The target is a thiamine-binding protein domain-containing protein from the Terrabacteria group.

Target sequence: MGLLSRPQTGGLRGNRTVVNTCRVEFVIEPFSDGQPGAHVLAGISAIEAQGLMVAMGPFGSVVEGPTEAVSDAISSMVKSAMADGANRVLVEVTTAP

Starting minibinder: GETYVERIKRKLKERYKDEEEVVRRVALLLWFITKGNPEMPLEEIKEKLEKIIEEYKKSASEERRRYMEILLDILEDLIKEVQ

Co-folded model of the target and the binder:
């Protein structure tokens, strides 16, 4: 909605901003026995600080949203996770279904 | 002694010693199931795995089925082995 959108529906006018979305699955390693390590929590927190939701699942963590926002959040996640001791980060980016 | 979680991890590393990615991914799955509780009883591990399998079958994300089925099958086999 903003001045780039067409909130008046019916194709009346103006430019529209097309927002691409993506889905990212990611894994932050190593895993420690017991609970997620500081590096995992730091990476997830970096994404959440950008206003995105992280869903933890059995095959990795997932974030979805506008591609630009998710890309920025993943950059922050990698920096924070590596600073706190991650030794490997896997990221898979796909089109959102 | 060795907990069920520790035994599963040991057998995973022994059987798949040349496949580090498989070991990492199955370890992640086991970690997710146990929520970091090393003392989780085997029956609870089995129940949670069954729920994940059921949820996965309901997912519309078919492109990922083959890979995820392999990982789920590996963990299920390891659980049976440590019974």
């Amino acid at each position: 909605m903003g001045l780039l959108s067409r909130p008046q529906t019916g194709g009346l006018r103006g430019n529209r901003t097309v927002v691409n979305t993506c889905r990212v699955e990611f894994v932050i390693e190593p895993f420690s026995d017991g609970q997620p390590g500081a590096h995992v929590l730091a990476g997830i927190s970096a994404i959440e600080a950008q206003g995105l939701m992280v869903a933890m699942g059995p095959f990795g963590s997932v974030v979805e949203g506008p591609t630009e926002a998710v890309s920025d959040a993943i950059s922050s996640m990698v920096k924070s996770a590596m600073a706190d001791g991650a030794n490997r980060v896997l990221v898979e980016v796909t089109t959102a279904p | 002694g060795e907990t069920y979680v520790e035994r599963i991890k040991r057998k995973l590393k022994e059987r798949y010693k040349d496949e580090e990615e498989v070991v990492r991914r199955v370890a992640l799955l086991l970690w997710f199931i146990t929520k970091g509780n090393p003392e989780m009883p085997l029956e609870e591990i089995k129940e949670k795995l069954e729920k994940i399998i059921e949820e996965y079958k309901k997912s519309a994300s078919e492109e990922r089925r083959r890979y995820m089925e392999i990982l789920l099958d590996i963990l299920e086999d390891l659980i049976k082995e440590v019974q």

All structures and binding outcomes here are computer predictions, not measurements.

## Variant 1

The binder replacements are R24K, R64K and M68F. R24 forms a salt bridge with target E29 and lies against target R88. R64 pairs with target E25 near target R23, and M68 rests on target F59. Is binding preserved?

Prediction: No, it's reduced.

The model finds no reliable pose, so contacts cannot explain the loss. The starting design remains the current lead.

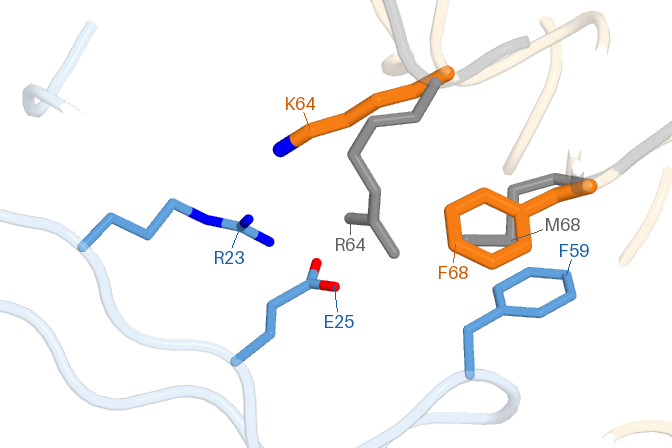
R64K and M68F overlaid on the earlier pose near target R23, E25 and F59, with old side chains gray, new ones orange and target residues blue. Here and below, any dashes link polar atoms that lie close in one sampled model; the description keeps to bonds found in a majority of the models.

## Variant 2

Next come E6Q, L28H and K35I. E6 has no steady contact, L28 sits against target V27, F31 and F59, and K35 grazes target G34. Is this better, worse or the same for binding?

Prediction: Much better.

H28 keeps leucine's contacts, adds target P58 and G60, and hydrogen-bonds to the P58 backbone. Its ring may suit a greasy patch edged with exposed backbone. Q6 brushes target D33, and I35 skims target G34 to P36 and M56. Binder A27 and W31 now meet target F31, and W31 bonds to the target Q35 backbone. The replacements share the credit, and all enter the current lead.

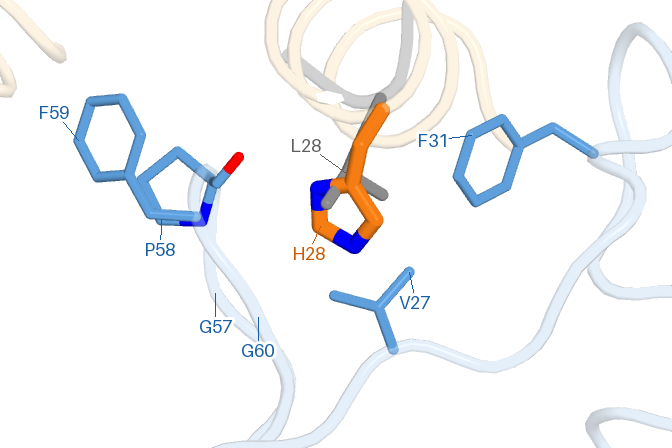
L28H beside target V27, F31 and G57 to G60.

## Variant 3

This variant combines E21I and F32L. E21 now has no stable partner, while F32, in the binder's second helix, covers target M56, G57 and P58. What is the consequence for binding?

Prediction: Sharply reduced binding.

No dependable pose emerges. Leucine may be a poor substitute for a flat ring over this glycine-proline stretch, though E21I could contribute. Neither is kept.

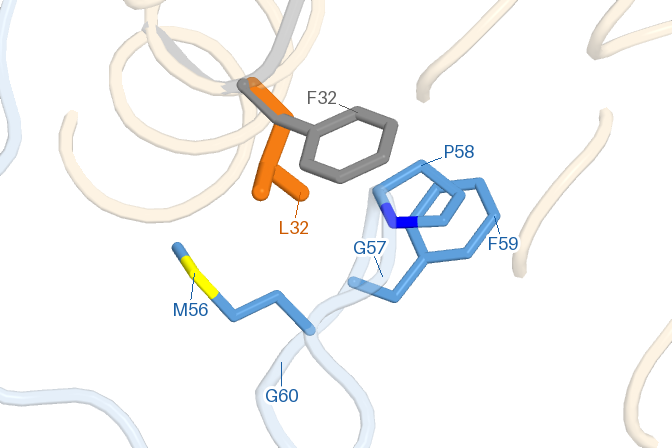
F32L overlaid on the earlier pose beside target M56 to G60.

## Variant 4

The replacements are R24F, L29Y and N37R. R24 pairs with target E29, L29 touches target P58, and N37 grazes target G34. Where does this stand against the current lead?

Prediction: Behind it.

F24 contacts target V27, E29, F31 and L90, Y29 reaches target P58 and F59, and R37 finds no steady partner. The salt bridge goes, as does binder R25's hydrogen bond to the target F59 backbone. Extra greasy contact apparently fails to compensate, and the current lead stands.

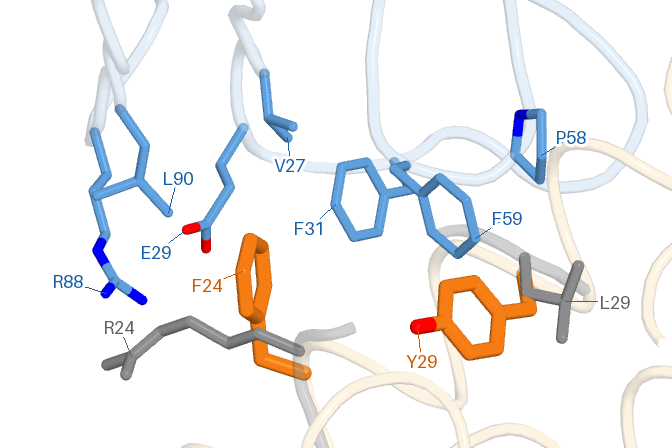
R24F and L29Y among target V27, E29, F31, P58, F59, R88 and L90.

## Variant 5

Here I35K accompanies R64E. Both sit in binder loops, I35 lightly touching target G34 to P36 and M56, and R64 near the like-charged target R23. Does binding hold up?

Prediction: No, it's greatly reduced.

The pose is too uncertain to interpret. Position 35 may prefer a nonpolar side chain, or glutamate at 64 may repel target E25. Both replacements are dropped.

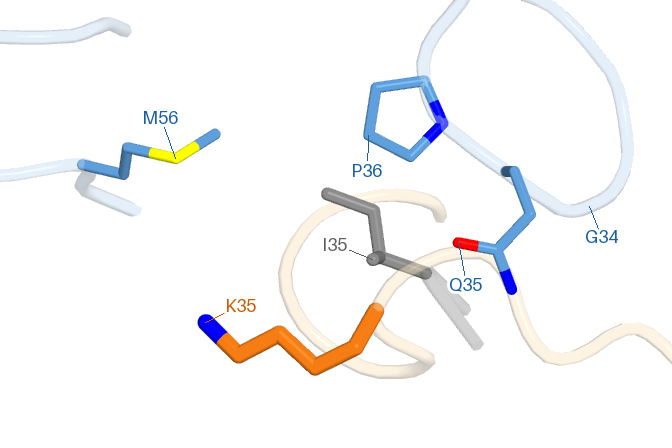
I35K beside target G34, Q35, P36 and M56.

## Variant 6

Now take E21Y, P38G and R64K. E21 lacks a steady contact, P38 leans on target D33 and G34, and R64 neighbours target R23. Is this better, worse or the same as the current lead?

Prediction: Better.

Y21 settles against target L90, G38 only brushes D33 and G34, and K64 has no steady contact. New nonpolar packing, a more flexible loop and relief of charge repulsion could each help. All three join the current lead.

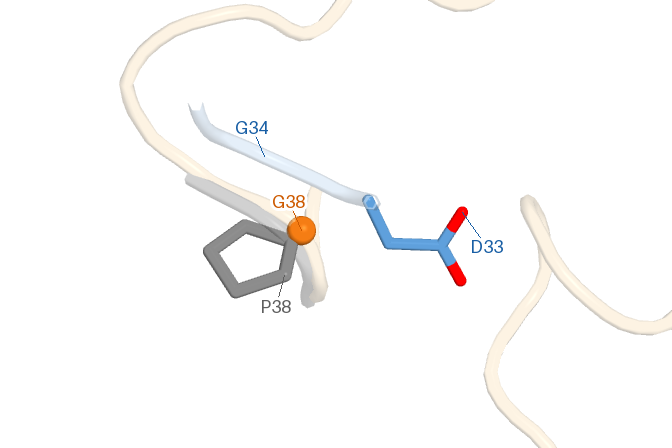
P38G beside target D33 and G34.

## Variant 7

This variant carries H28I and G38L. H28 nestles among target V27, F31 and P58 to G60, bonding to the P58 backbone. G38 skims target D33 and G34. What happens to binding?

Prediction: Reduced binding.

I28 retains V27, F31 and F59, but its side chain cannot hydrogen-bond. L38 has no lasting contact. Binder W31 trades its bonds to the target S32 and Q35 backbone for one to G34. Lost polar anchoring is a plausible cause, and the current lead stays.

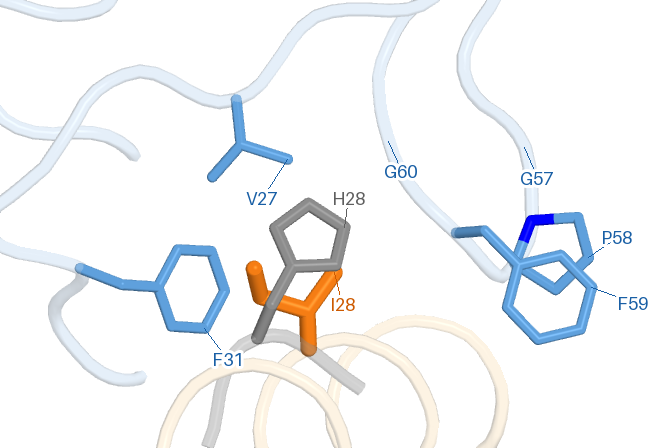
H28I beside target V27, F31 and G57 to G60.

## Variant 8

The replacements are H28R, F32S and I52W. All three original residues touch target P58, H28 also bonding to its backbone and F32 extending over target M56 and G57. Where does this variant stand?

Prediction: Far behind the current lead.

R28 touches target V27, F31 and G60 but loses P58. W52 still meets P58. S32 hydrogen-bonds to the G57 and P58 backbone but gives up M56. Those new bonds seem unable to replace the fit of the two rings, and nothing is kept.

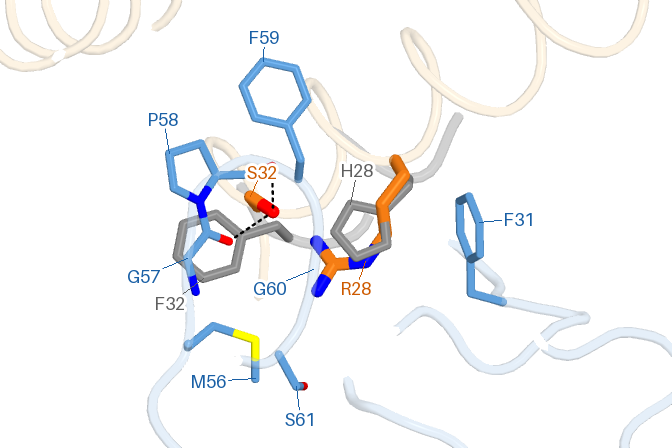
H28R and F32S beside target F31 and M56 to S61.

## Variant 9

Next are R24F, R25A and F32G. R24 pairs with target E29, R25 bonds to the target F59 backbone, and F32 covers target M56 to P58. Is binding preserved?

Prediction: No, it falls steeply.

There is no trustworthy pose. Removing both polar anchors and the ring probably strips too much from one helix, which glycine may also destabilise. The current lead is unchanged.

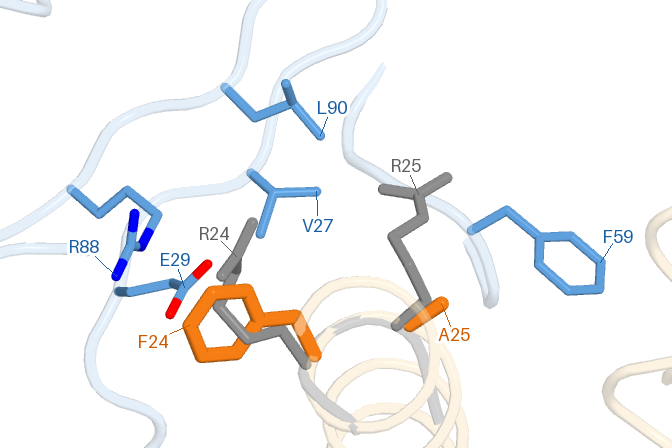
R24F and R25A overlaid on the earlier pose near target V27, E29, F59, R88 and L90.

## Variant 10

This variant pairs L29D with F32I. L29 and F32 both lie against target P58, with F32 also on target M56 and G57. Is binding better, worse or the same?

Prediction: Much worse.

The model cannot place the binder reliably. Aspartate would be costly to bury against proline, and branched isoleucine may not fit where a ring does. Both are discarded.

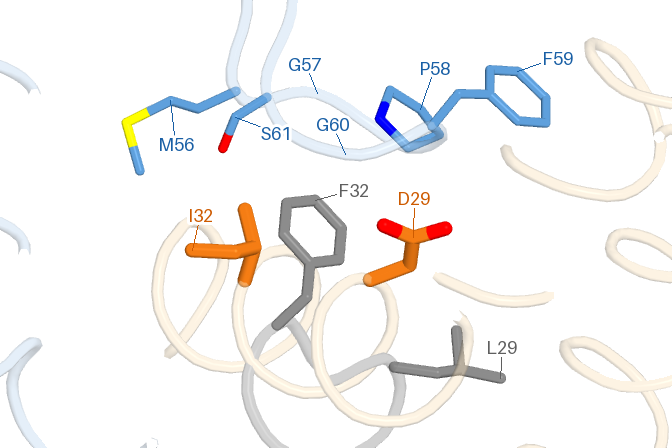
L29D and F32I beside target M56 to S61.

## Variant 11

Consider R24K with G36A. R24 bridges to target E29, and G36, in a binder loop, makes a backbone-to-backbone hydrogen bond with target G34. How is binding affected?

Prediction: Greatly reduced binding.

The binder shifts. K24 only grazes E29, A36 loses its contact, and binder H28 switches its bond from target P58 to G57. Lysine lacks arginine's broad, flat head, and alanine may resist a loop shape that glycine allows. Either could be responsible, and neither is kept.

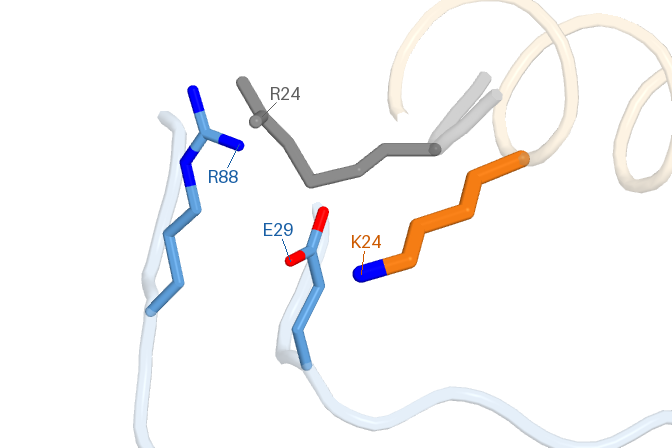
R24K beside target E29 and R88.

## Variant 12

The replacements are H28L, K58G and L72K. H28 bonds to target P58, binder K58 has no steady contact, and L72 rests on target F59. How does this compare with the current lead?

Prediction: Far behind.

L28 touches target V27, F31 and F59 without the hydrogen bond, while G58 and K72 make no stable contact. Binder W31 loses target P36, V40 and its Q35 bond. Several anchors weaken together, which likely explains the drop. The current lead holds.

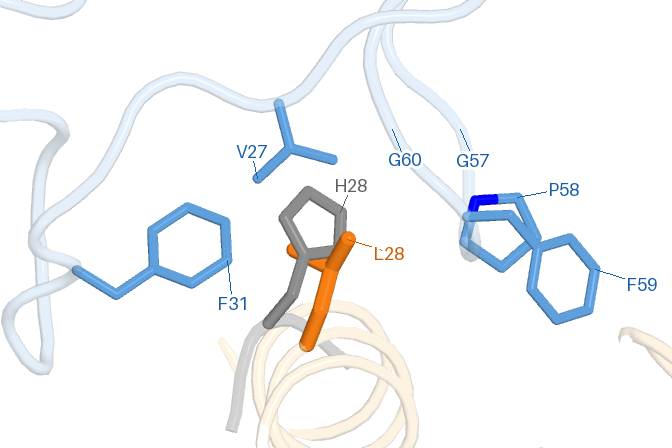
H28L beside target V27, F31 and G57 to G60.

## Variant 13

Here are Q6E, R24E and L71I. Q6 brushes target D33, R24 pairs with target E29, and L71 touches target F59. Is binding maintained?

Prediction: No, it's much reduced.

The binder repositions, leaving E24 grazing target F31 and G34. E6 loses contact, I71 keeps F59, and binder H28 loses its bond to target P58. Reversing the charge opposite E29 is a likely contributor. None is carried forward.

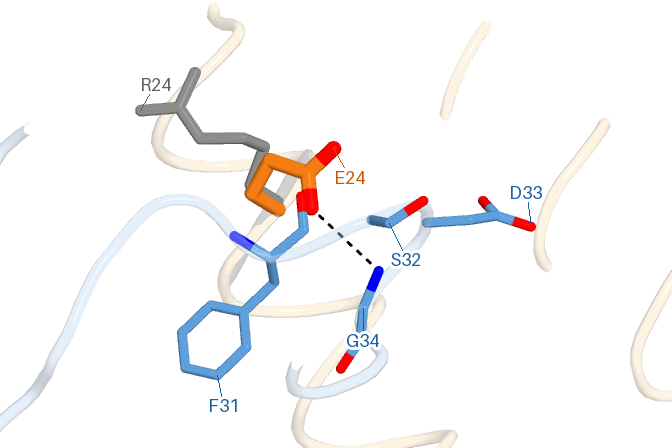
R24E near target F31 to G34, with the old binder overlaid on the new pose.

## Variant 14

This variant brings E39D and Y67W. Neither E39, in a loop, nor Y67, in the fourth helix, touches the target steadily. Is it better, worse or the same for binding?

Prediction: Better.

W67 reaches target F59, while binder L71 lets go of it. D39 remains uninvolved. The larger ring plausibly covers F59 better, though an indirect effect of E39D cannot be excluded. Both enter the current lead.

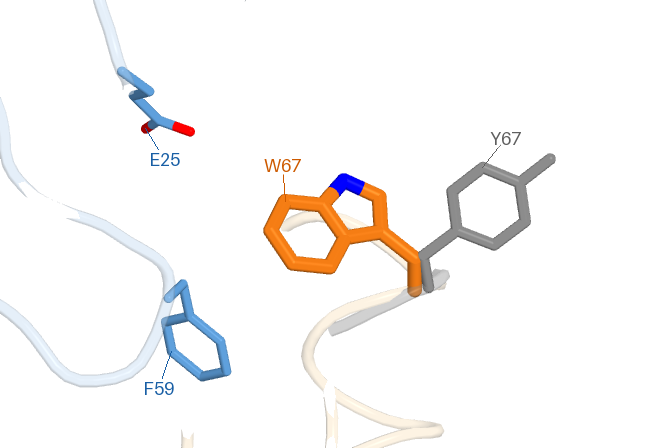
Y67W beside target E25 and F59.

## Variant 15

Now H28M comes with G38L. H28 touches target V27, F31, P58 and F59 and bonds to the P58 backbone, while G38 skims target D33 and G34. What follows for binding?

Prediction: Reduced binding.

M28 keeps only V27 and F31, and L38 finds no steady partner. Binder A27 loses target F31, and binder R25 loses target L90. Histidine's bond again seems to matter, although G38L may share the blame. The current lead stays.

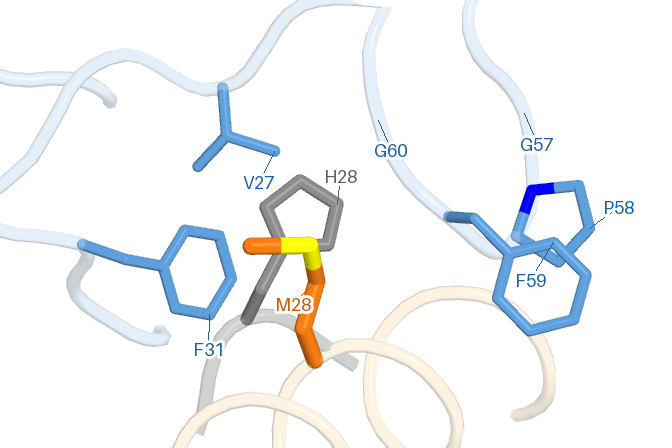
H28M beside target V27, F31 and G57 to G60.

## Variant 16

The replacements are F32L and L72M. F32 covers target M56 to P58, and L72 meets target F59. Where does this stand against the current lead?

Prediction: Far behind.

No convincing pose forms, and neither is kept. Every variant that replaces F32 fares much worse, which suggests the ring matters, though it is never changed alone.

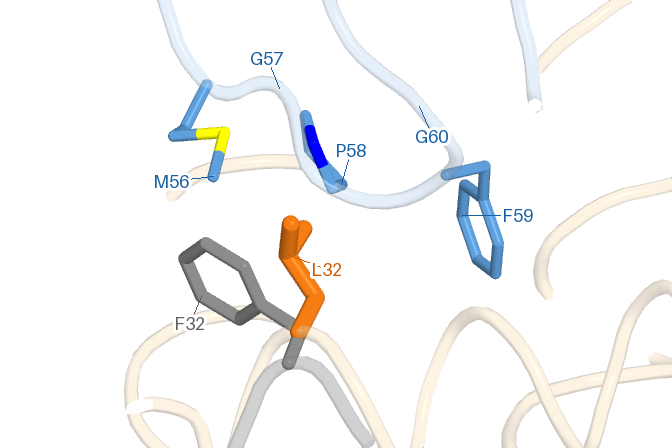
F32L beside target M56 to G60.

## What this target wants

The best design is variant 14, predicted to bind far better than the start, with a confidently modelled interface. It carries E6Q, E21Y, L28H, K35I, P38G, E39D, R64K and Y67W.

Final sequence: GETYVQRIKRKLKERYKDEEYVVRRVAHLLWFITIGNGDMPLEEIKEKLEKIIEEYKKSASEEKRRWMEILLDILEDLIKEVQ

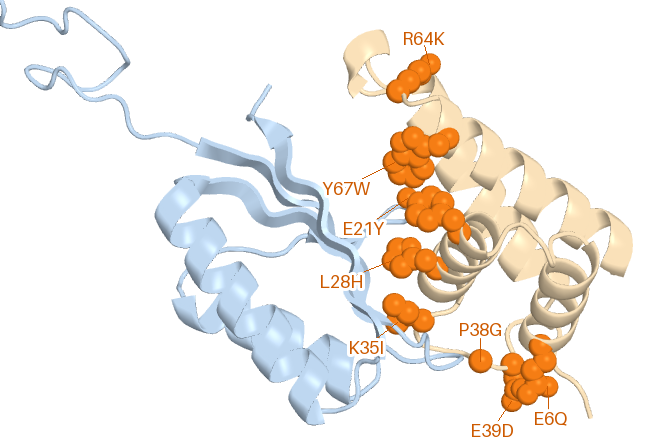
The final complex, with the target pale blue, the binder pale orange and side chains that differ from the start as orange spheres.

The predictions favor a binder whose second helix combines packing with well-placed polar bonds. They favor arginine at 24 for target E29, histidine at 28 for the patch around target V27, F31 and P58, and phenylalanine at 32 over target M56 to P58. Binder W31, never replaced, packs against target F31, P36, V40 and M56 while bonding to nearby backbone.

Around that core, the modelled interface uses nonpolar side chains: binder L29 and I52 on target P58, binder I35 on target P36, and binder W67, M68 and L72 on target F59. Binder K9 pairs with target D33, while binder R25 and G36 bond to the backbone of target F59 and G34.

The predictions disfavor replacing binder R24, H28 or F32, even with similar residues, enlarging the loop glycines at 36 and 38, or putting charges at 29, 35 or 72. Since every variant changes several positions, these preferences are inferences, best supported where the pattern repeats, at 24, 28 and 32.